What a minibinder needs against a bacterial primase/polymerase domain

What stands out on the target's surface? Trp99, a large aromatic residue on a helix, with Leu102 and His106 further along the same helix. The target is a bifunctional DNA primase/polymerase from Bacteria, possibly one domain of it. Its sequence is: MVTKPRMLDHALQYAHRGWHVFPLHSVRNGLCSCAKPSCENPAKHPRTEHGLLDATIDVDTIAKWWSTWPDANIGIRTGQISGVVVLDLDAKNGGLESWNELQDIHGRVETLTCRTGGGGLHLYFEAPADELKSTGSQIAPGIDTRAEGGYVVAPPSLHISGRRYQWEGEEW

What meets this surface? A 65-residue minibinder built mostly of strands, which starts as: MRRRRARIRLDADGNVVIVVEDEDGDIVNVWTFGRDRKRKKRYVISYRRNPNTGEFRRIVFRWRR

A model of the two together, with the target as the first chain:
């Protein structure tokens, strides 16, 4: 029987790809591990002192983080530092429907895809040479970019709903 | 023979552009996420290559609301 990979193992795999990672809070007993009653981003906000700015590919730092917090969710800092931009398709705001309509009209776009714990999708793209800021606003109904100044939660992180982020397809 | 790659760029107006390339690195589809700031509406324009002729077809999509 093969044991499940640890969260650390996944974080190290991402770092090996050149993706800069940092630990996020976890889900404990259905709540955010930050223990704040008014947590607006349960299990999705940084444990690190300087947030996403602390993201790294340094193996020793990553090992220390996940030794301290073995179940920490995994953040990937998007933008030029990791070489990735992510389109965030928000299920609650119609992002999946918008994307399907666009593909029906304009053709299929295949890329590395994560199904989020909230039921949406993260679509990974190579980052441009020019700076692209995280929009915070929609580029299409229910679709935002995560780029410079942004991050995404990566598989197999646990969402507050109890579902895990999952890579789709064989590429991963 | 690898699968197609998709990458993101910005155009001169700062619009997000998805560029899709085939295994040889040739562009086969380009999507531009445009914005009509005057009408406060969004649209997507694509240029999609016909694999038989090599010519690109321009397609515009706008949300009705």
């Amino acid at each position: 029987m093969v044991t499940k990979p640890r969260m650390l193992d996944h974080a190290l795999q991402y770092a090996h790809r050149g993706w800069h990672v940092f630990p996020l809070h976890s889900v404990r007993n259905g709540l955010c591990s930050c223990a704040k009653p008014s947590c607006e981003n349960p299990a999705k906000h940084p444990r690190t002192e300087h947030g996403l700015l602390d993201a790294t590919i340094d193996v020793d730092t990553i090992a220390k983080w996940w030794s301290t917090w073995p179940d920490a969710n995994i953040g990937i800092r998007t933008g030029q530092i990791s070489g990735v931009v992510v389109l965030d398709l928000d299920a609650k705001n119609g992002g999946l429907e918008s994307w399907n309509e666009l593909q029906d009209i304009h053709g299929r776009v295949e890329t590395l895809t994560c199904r989020t714990g909230g039921g949406g999708l993260h679509l990974y793209f190579e980052a441009p040479a020019d700076e692209l800021k995280s929009t915070g606003s929609q580029i299409a109904p229910g679709i935002d970019t995560r780029a410079e100044g942004g991050y995404v939660v990566a598989p197999p992180s646990l969402h507050i709903s109890g579902r895990r982020y999952q890579w789709e397809g064989e590429e991963w | 023979m690898r699968r197609r790659r998709a990458r993101i760029r910005l155009d001169a107006d700062g619009n997000v552009v998805i560029v899709v390339e085939d295994e040889d690195g040739d562009i086969v589809n380009v999507w531009t996420f445009g914005r009509d700031r005057k009408r406060k509406k969004r649209y997507v324009i694509s240029y999609r290559r016909n694999p038989n002729t090599g010519e690109f077809r321009r397609i515009v999509f706008r949300w009705r609301r």

How does the starting design sit there? The binder's Trp31 and Ile18 rest on the target's Trp99. The binder's Phe33 reaches Leu102, Ile139 and Ala140, while its Ile8 lies against Val85, Leu87, Phe125 and Leu132. Binder arginines at the edges meet target acids, with Arg5 pairing with Glu126 and Arg3 with Glu171.

How far can all this be trusted? Every structure and outcome here is computed by a model, not measured, so real binding remains unknown. Each variant is compared with the parent sequence, meaning the best design so far.

What happens when A6L and F33Y are made together, on the binder's first and third strands? The pair is predicted to diminish binding greatly, and the parent sequence stays. Before the change, Ala6 touches the target's Phe125, and Phe33 covers Leu102, Ile139 and Ala140. Afterwards the model settles on no reliable placement, so new contacts cannot be read. Tyrosine's added polar group may suit that greasy patch poorly, but the two changes are not separated.

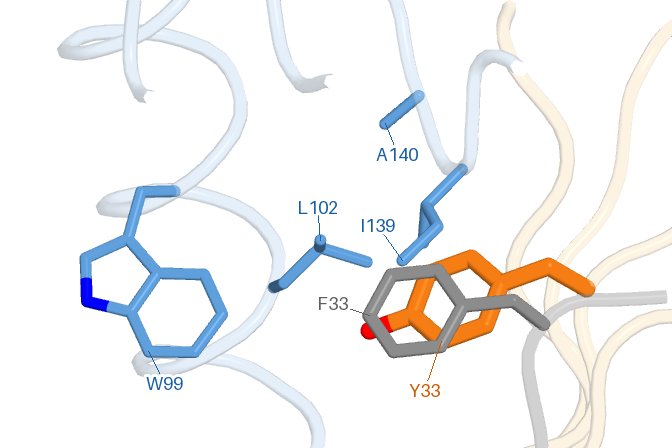
The F33Y change beside the target's Trp99, Leu102, Ile139 and Ala140, with the old side chain gray, the new one orange and the target's residues blue. Only one of the repeated predictions is pictured each time, with dashes for its possible hydrogen bonds; the text follows the consensus of the predictions, so the two can differ.

What do V16S on strand two and R42N on strand four do together? Binding is predicted to diminish greatly, so neither is kept. In the parent sequence, Val16 leans on the target's Ile139, and Arg42 touches the same residue while its side chain hydrogen-bonds to the backbone of Gln138. The variant has no dependable pose. Both replacements are shorter or more polar, which probably weakens cover over Ile139, though the share of each is unknown.

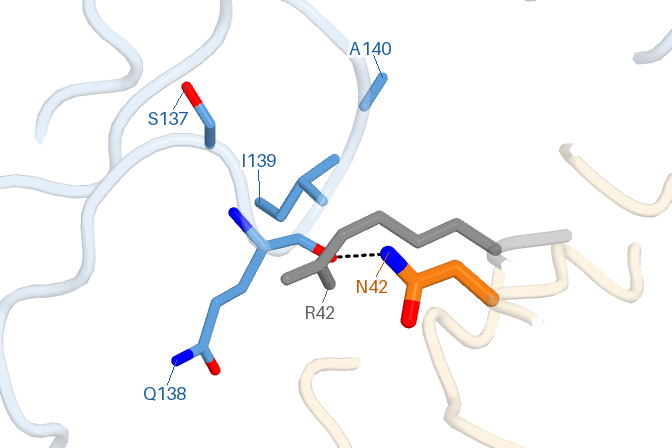
The R42N change, shown with the target's Ser137, Gln138, Ile139 and Ala140.

Does I59R, on strand five, help or hurt? This single change is predicted to boost binding, and it joins the parent sequence. Ile59 rests on the target's His106, whereas Arg59 lies against Ile105. Elsewhere, the backbone of the binder's Val44 gains a hydrogen bond to His106, and Arg48 comes to touch Gly107. A long polar side chain may simply suit this spot better than a greasy one.

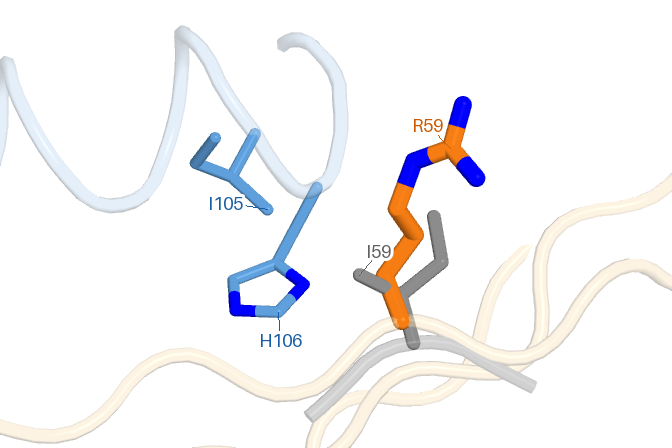
The I59R change near the target's Ile105 and His106.

What if R4A, in the loop before strand one, is combined with F33R on strand three? The variant is predicted to diminish binding greatly and is dropped. Arg4 has only a marginal contact with the target's Glu110, while Phe33 covers Leu102, Ile139 and Ala140. No trustworthy pose emerges for the pair. A charged side chain is likely a poor match for the nonpolar residues facing position 33, although R4A is not tested alone.

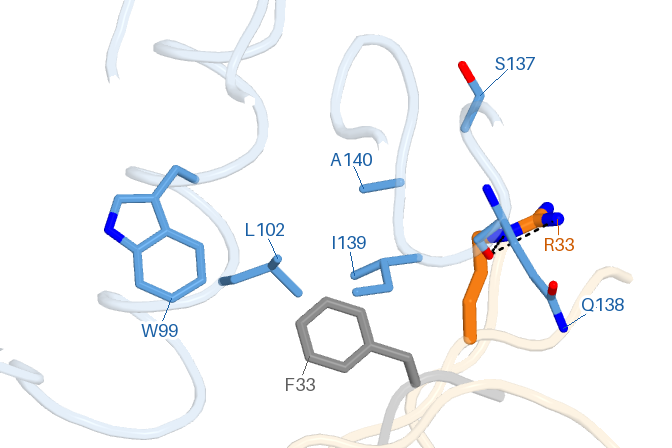
The F33R change, with the target's Trp99, Leu102, Ser137, Gln138, Ile139 and Ala140.

Can methionine replace asparagine at position 29, on strand three? N29M is predicted to leave binding about level, and the parent sequence is kept. Asn29's side chain hydrogen-bonds to the backbone of the target's His106; Met29 gives that up and packs against Gly107 and Val109 instead. The backbone bond from Val44 to His106 also disappears. Perhaps the new nonpolar contact offsets the lost polar ones.

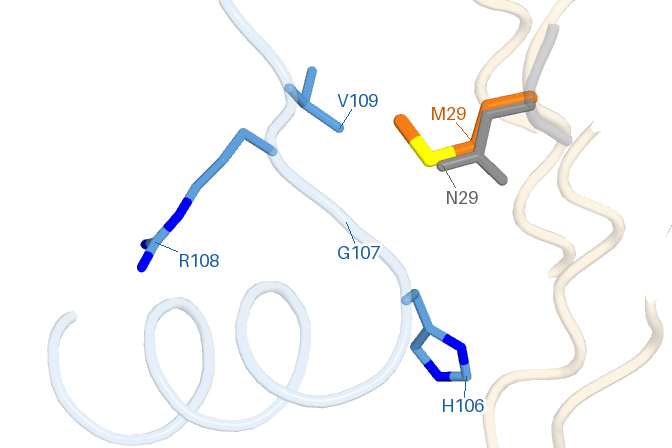
The N29M change by the target's His106, Gly107, Arg108 and Val109.

How does the design respond to R2N near the start of the chain and I8L on strand one? Together they are predicted to make little difference to binding, and neither is adopted. Residue 2 has no lasting contact with the target either way. Leu8 still covers Val85, Leu87 and Phe125, but loses Pro128 and the backbone-to-backbone hydrogen bond with Glu126. The two side chains are similarly greasy, which may be why so little shifts.

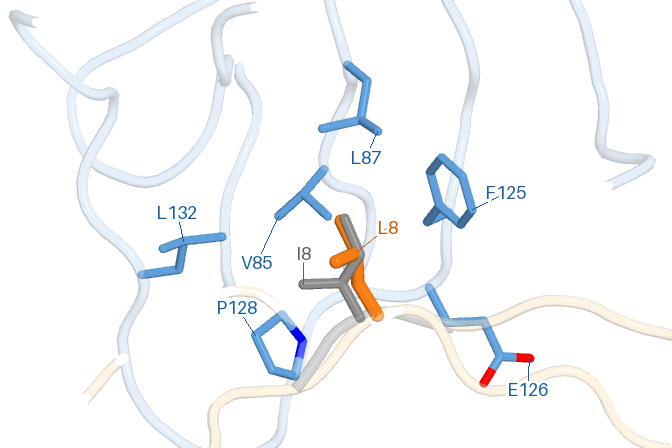
The I8L change against the target's Val85, Leu87, Phe125, Glu126, Pro128 and Leu132.

What do R42Y and V44L, both on strand four, achieve as a pair? Predicted binding holds roughly steady, so the parent sequence remains. Tyr42 covers more of the target than Arg42 does, touching Gln138, Ile139, Ala140 and Pro141. Leu44, however, keeps only His106, losing Leu102 and the backbone bond to His106. Ile18 also leaves Trp99. Gains and losses may cancel, but the pair cannot show which change does what.

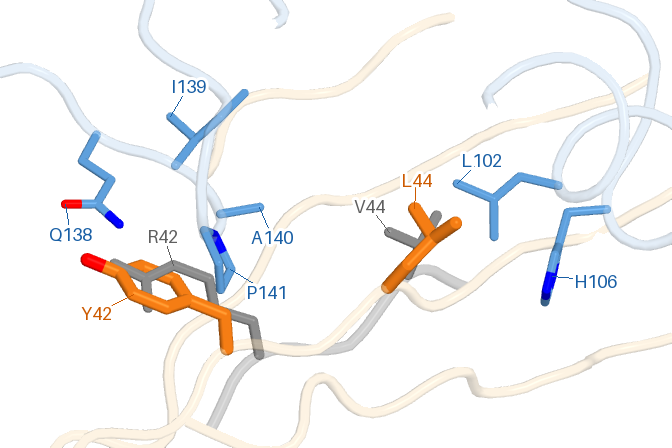
The R42Y and V44L changes, with the target's Leu102, His106, Gln138, Ile139, Ala140 and Pro141.

Is methionine an adequate stand-in for phenylalanine at position 33? F33M, tested alone, is predicted to diminish binding greatly, and it is not kept. Phe33 touches the target's Leu102, Ile139 and Ala140; Met33 keeps only Ile139. Arg42 picks up a hydrogen bond to Gln138, and Arg48 now touches His106, yet neither makes up the difference. Since methionine is also nonpolar, the aromatic ring itself seems to matter here.

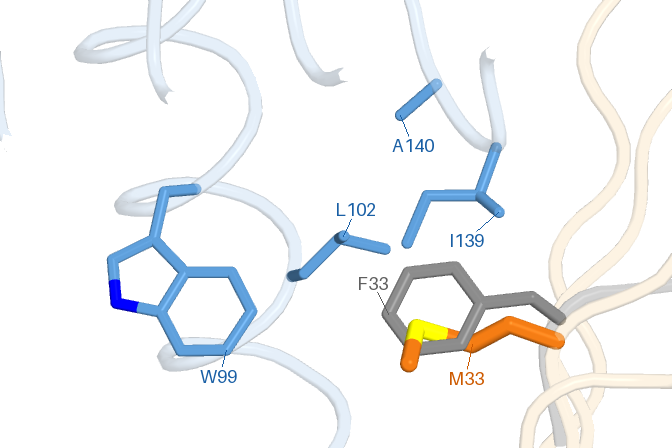
The F33M change beside the target's Trp99, Leu102, Ile139 and Ala140.

Does adding a hydroxyl group at position 61, through F61Y on strand five, pay off? The variant is predicted to bind about as well as the parent sequence, which stays in place. Both side chains lie against the target's Glu101, Leu102 and His106, and Tyr61 adds a hydrogen bond to Glu101. That extra polar contact brings no visible gain, and the contacts do not say why.

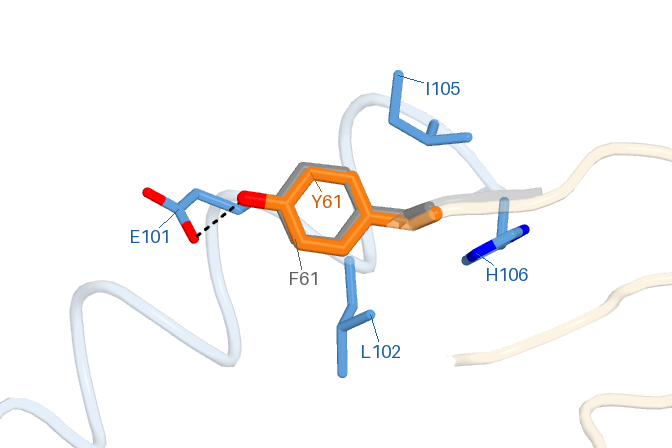
The F61Y change among the target's Glu101, Leu102, Ile105 and His106.

What follows from putting phenylalanine at two arginine positions, with R7F on strand one and R42F on strand four? The pair is predicted to boost binding, and both changes enter the parent sequence. Phe7 still touches the target's Glu126, as Arg7 does. Phe42 gives up the hydrogen bond to the backbone of Gln138 but spreads over Gln138, Ile139, Ala140 and Pro141. Broader nonpolar contact at 42 is a plausible source of the gain, though R7F may contribute.

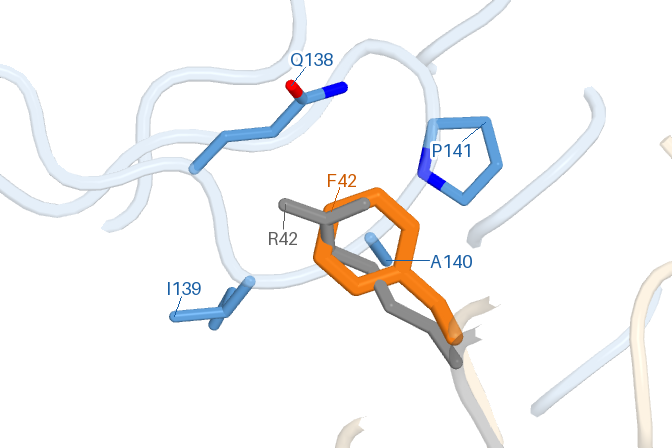
The R42F change over the target's Gln138, Ile139, Ala140 and Pro141.

And G14R on strand two with W63F in the loop near the end of the chain? These two are also predicted to boost binding together, and both are carried forward. Gly14 has no steady contact, while Arg14's side chain hydrogen-bonds to the backbone of the target's Glu131. Phe63 keeps all of Trp63's partners: Ser98, Leu102, Ala140 and Pro141. Arg65 gains a hydrogen bond to Ser98. The new polar contact at 14 may help, but the changes are not isolated.

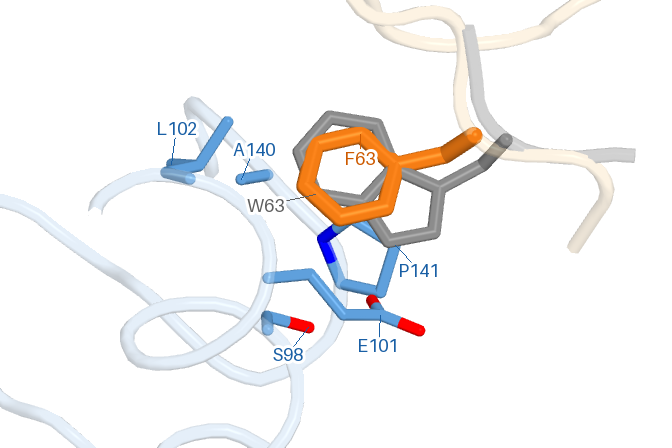
The W63F change, with the target's Ser98, Glu101, Leu102, Ala140 and Pro141.

Can the residues facing Trp99 be trimmed, with I18V on strand two and W31L on strand three? The variant is predicted to diminish binding, and the parent sequence stands. Val18 keeps the target's Phe125 but loses Trp99. Leu31 keeps His106 and Val109, but loses Trp99, Leu102, Gln103 and the hydrogen bond to the backbone of His106. The smaller side chains leave Trp99 without either partner, a likely reason for the drop, shared between the two changes.

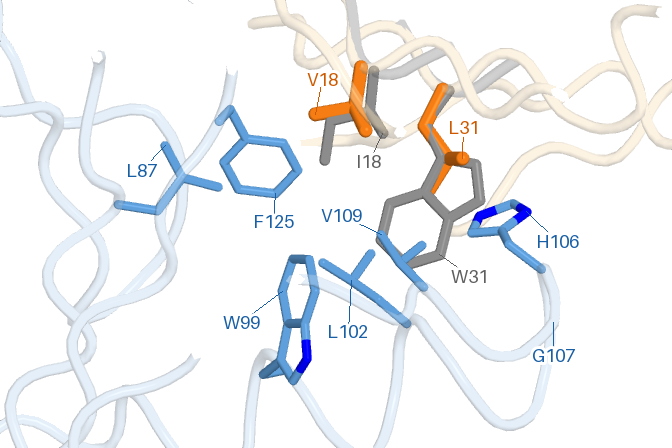
The W31L and I18V changes around the target's Leu87, Trp99, Leu102, His106, Gly107, Val109 and Phe125.

What happens when A6D on strand one is paired with F63Q in the late loop? Binding is predicted to diminish greatly, and both are left out. Ala6 sits against the target's Phe125, and Phe63 covers Ser98, Leu102, Ala140 and Pro141. The model gives no convincing pose for the variant. Each change puts a polar or charged group where a nonpolar one sat, which probably costs contact, but the blame cannot be divided.

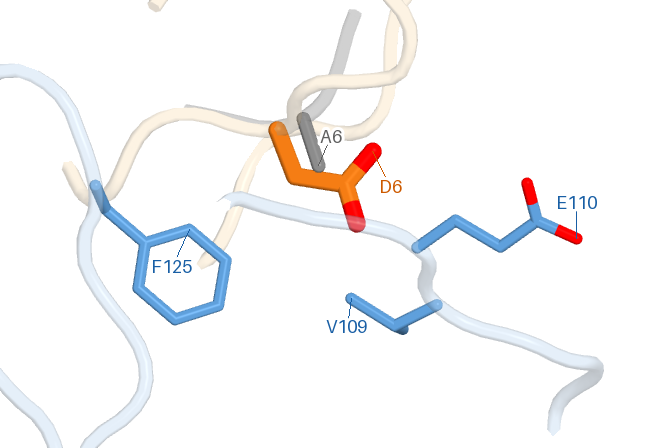
The A6D change near the target's Val109, Glu110 and Phe125.

Do the arginines at 9 and 59 need their charge, or will R9Q and R59Q serve? The pair is predicted to leave binding much as it was, and the parent sequence is retained. Position 9, on strand one, only grazes the target in both versions. Gln59 rests on Ile105 just as Arg59 does. Glutamine is also long and polar, which may be all that position 59 asks for.

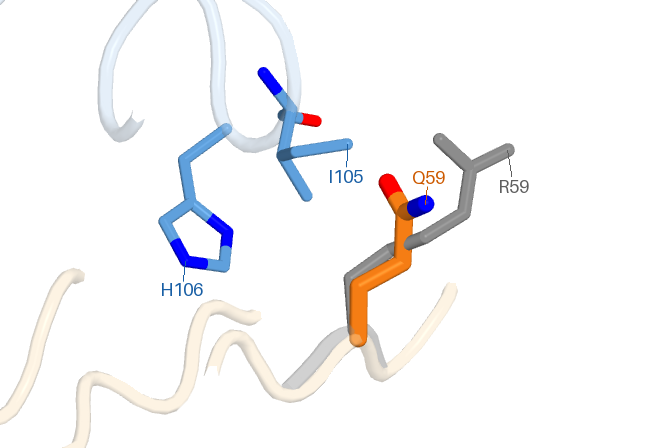
The R59Q change by the target's Ile105 and His106.

How much hangs on the salt bridge made by Arg5, on strand one? With R5Y, predicted binding stays about the same, and the change is not taken up. Arg5 pairs with the target's Glu126, while Tyr5 has only a faint contact with it. An exposed salt bridge often adds little overall, which would fit this result.

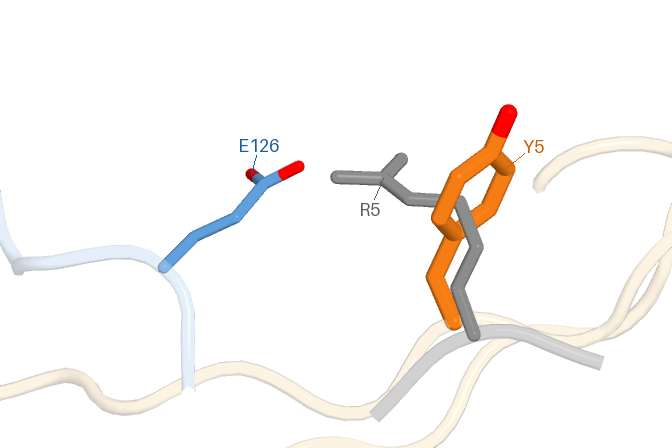
The R5Y change facing the target's Glu126.

What do V16I on strand two and R48Q on strand four bring? Together they are predicted to keep binding nearly constant, and the parent sequence does not move. Ile16 retains the target's Leu132 and Ile139 and adds Thr145. Gln48 hydrogen-bonds through its side chain to the backbone of Ile105 and packs against His106, where Arg48 has only slight contact. Why these extra contacts bring no gain is not clear from the model.

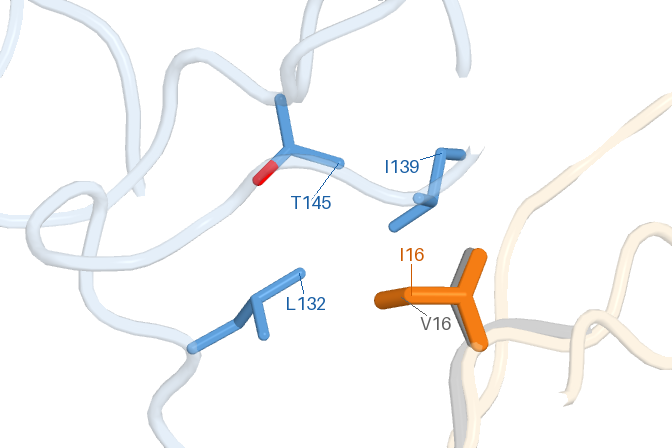
The V16I change beside the target's Leu132, Ile139 and Thr145.

What if R14L on strand two comes with F42V on strand four? The variant is predicted to diminish binding, so Arg14 and Phe42 stay. Leu14 loses the hydrogen bond to the backbone of the target's Glu131 and finds no steady contact in return. Val42 keeps Ile139 and Ala140 but lets go of Gln138 and Pro141. Valine's smaller size probably explains the narrower cover, yet either change could account for the loss.

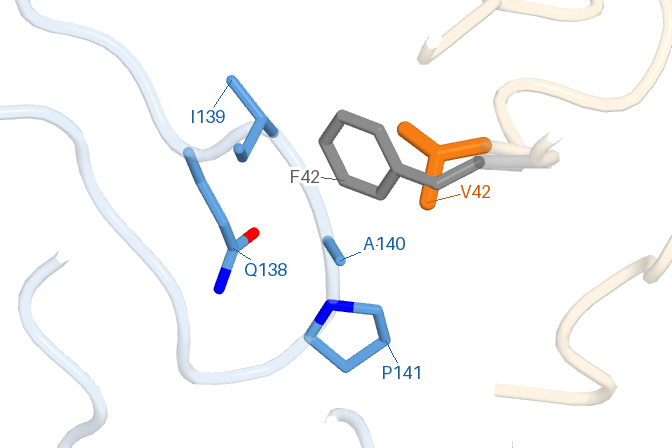
The F42V change, with the target's Gln138, Ile139, Ala140 and Pro141.

What becomes of the design with F33Y on strand three and R65M near the end of the chain? It is predicted to diminish binding greatly, and the parent sequence holds. Phe33 covers the target's Leu102 and Ile139. Arg65 hydrogen-bonds to Ser98, forms a salt bridge with Glu101 and touches Pro141. No firm pose is found for the variant. Losing the positive charge opposite Glu101 may hurt, as may the tyrosine, and the pair does not tell them apart.

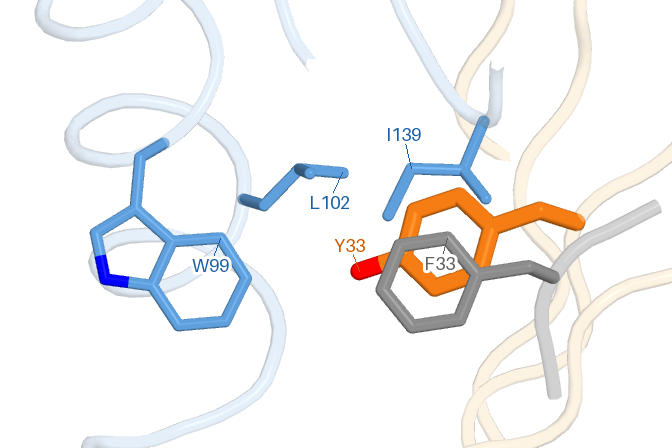
The F33Y change near the target's Trp99, Leu102 and Ile139.

Which design comes out best? It is the starting design plus I59R, R7F, R42F, G14R and W63F, and it is predicted to bind far better than the start. Its sequence is: MRRRRAFIRLDADRNVVIVVEDEDGDIVNVWTFGRDRKRKKFYVISYRRNPNTGEFRRRVFRFRR

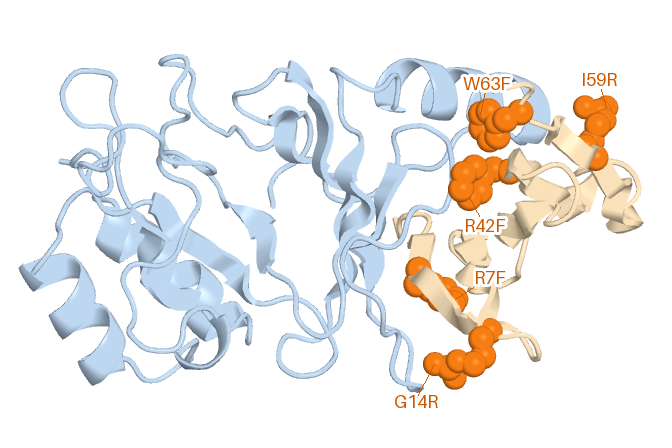
The whole final complex, with the target pale blue, the binder pale orange, and the side chains that differ from the start as orange spheres.

So what does this target want from a binder? The predictions favor a nonpolar, largely aromatic center. Position 33 is the clearest case: phenylalanine covers Leu102 and Ile139, and methionine alone brings a large predicted loss. Tyrosine and arginine fare just as badly there, though only in company with other changes. Trp31 and Ile18 together appear to hold Trp99, and trimming both is costly.

Where else does the side chain matter? At position 42, a broad aromatic over Ile139, Ala140 and Pro141 looks favorable, and asparagine and valine both appear in losing pairs. Position 63 seems to suit an aromatic, with phenylalanine in a winning pair and glutamine in a losing one. Position 6 does best with its small alanine, since leucine and aspartate there both belong to pairs that fail badly, again without proof of blame.

Where is there freedom? At position 59, arginine is predicted to beat isoleucine, and glutamine seems to do about as well as arginine. Position 5 tolerates the loss of its salt bridge, position 29 accepts methionine, and position 61 takes tyrosine as readily as phenylalanine. Arg14 and Arg65 make polar contacts worth keeping, although neither is tested alone. The predictions advise against placing polar or charged groups in the nonpolar center, and against counting on an added hydrogen bond to improve binding by itself.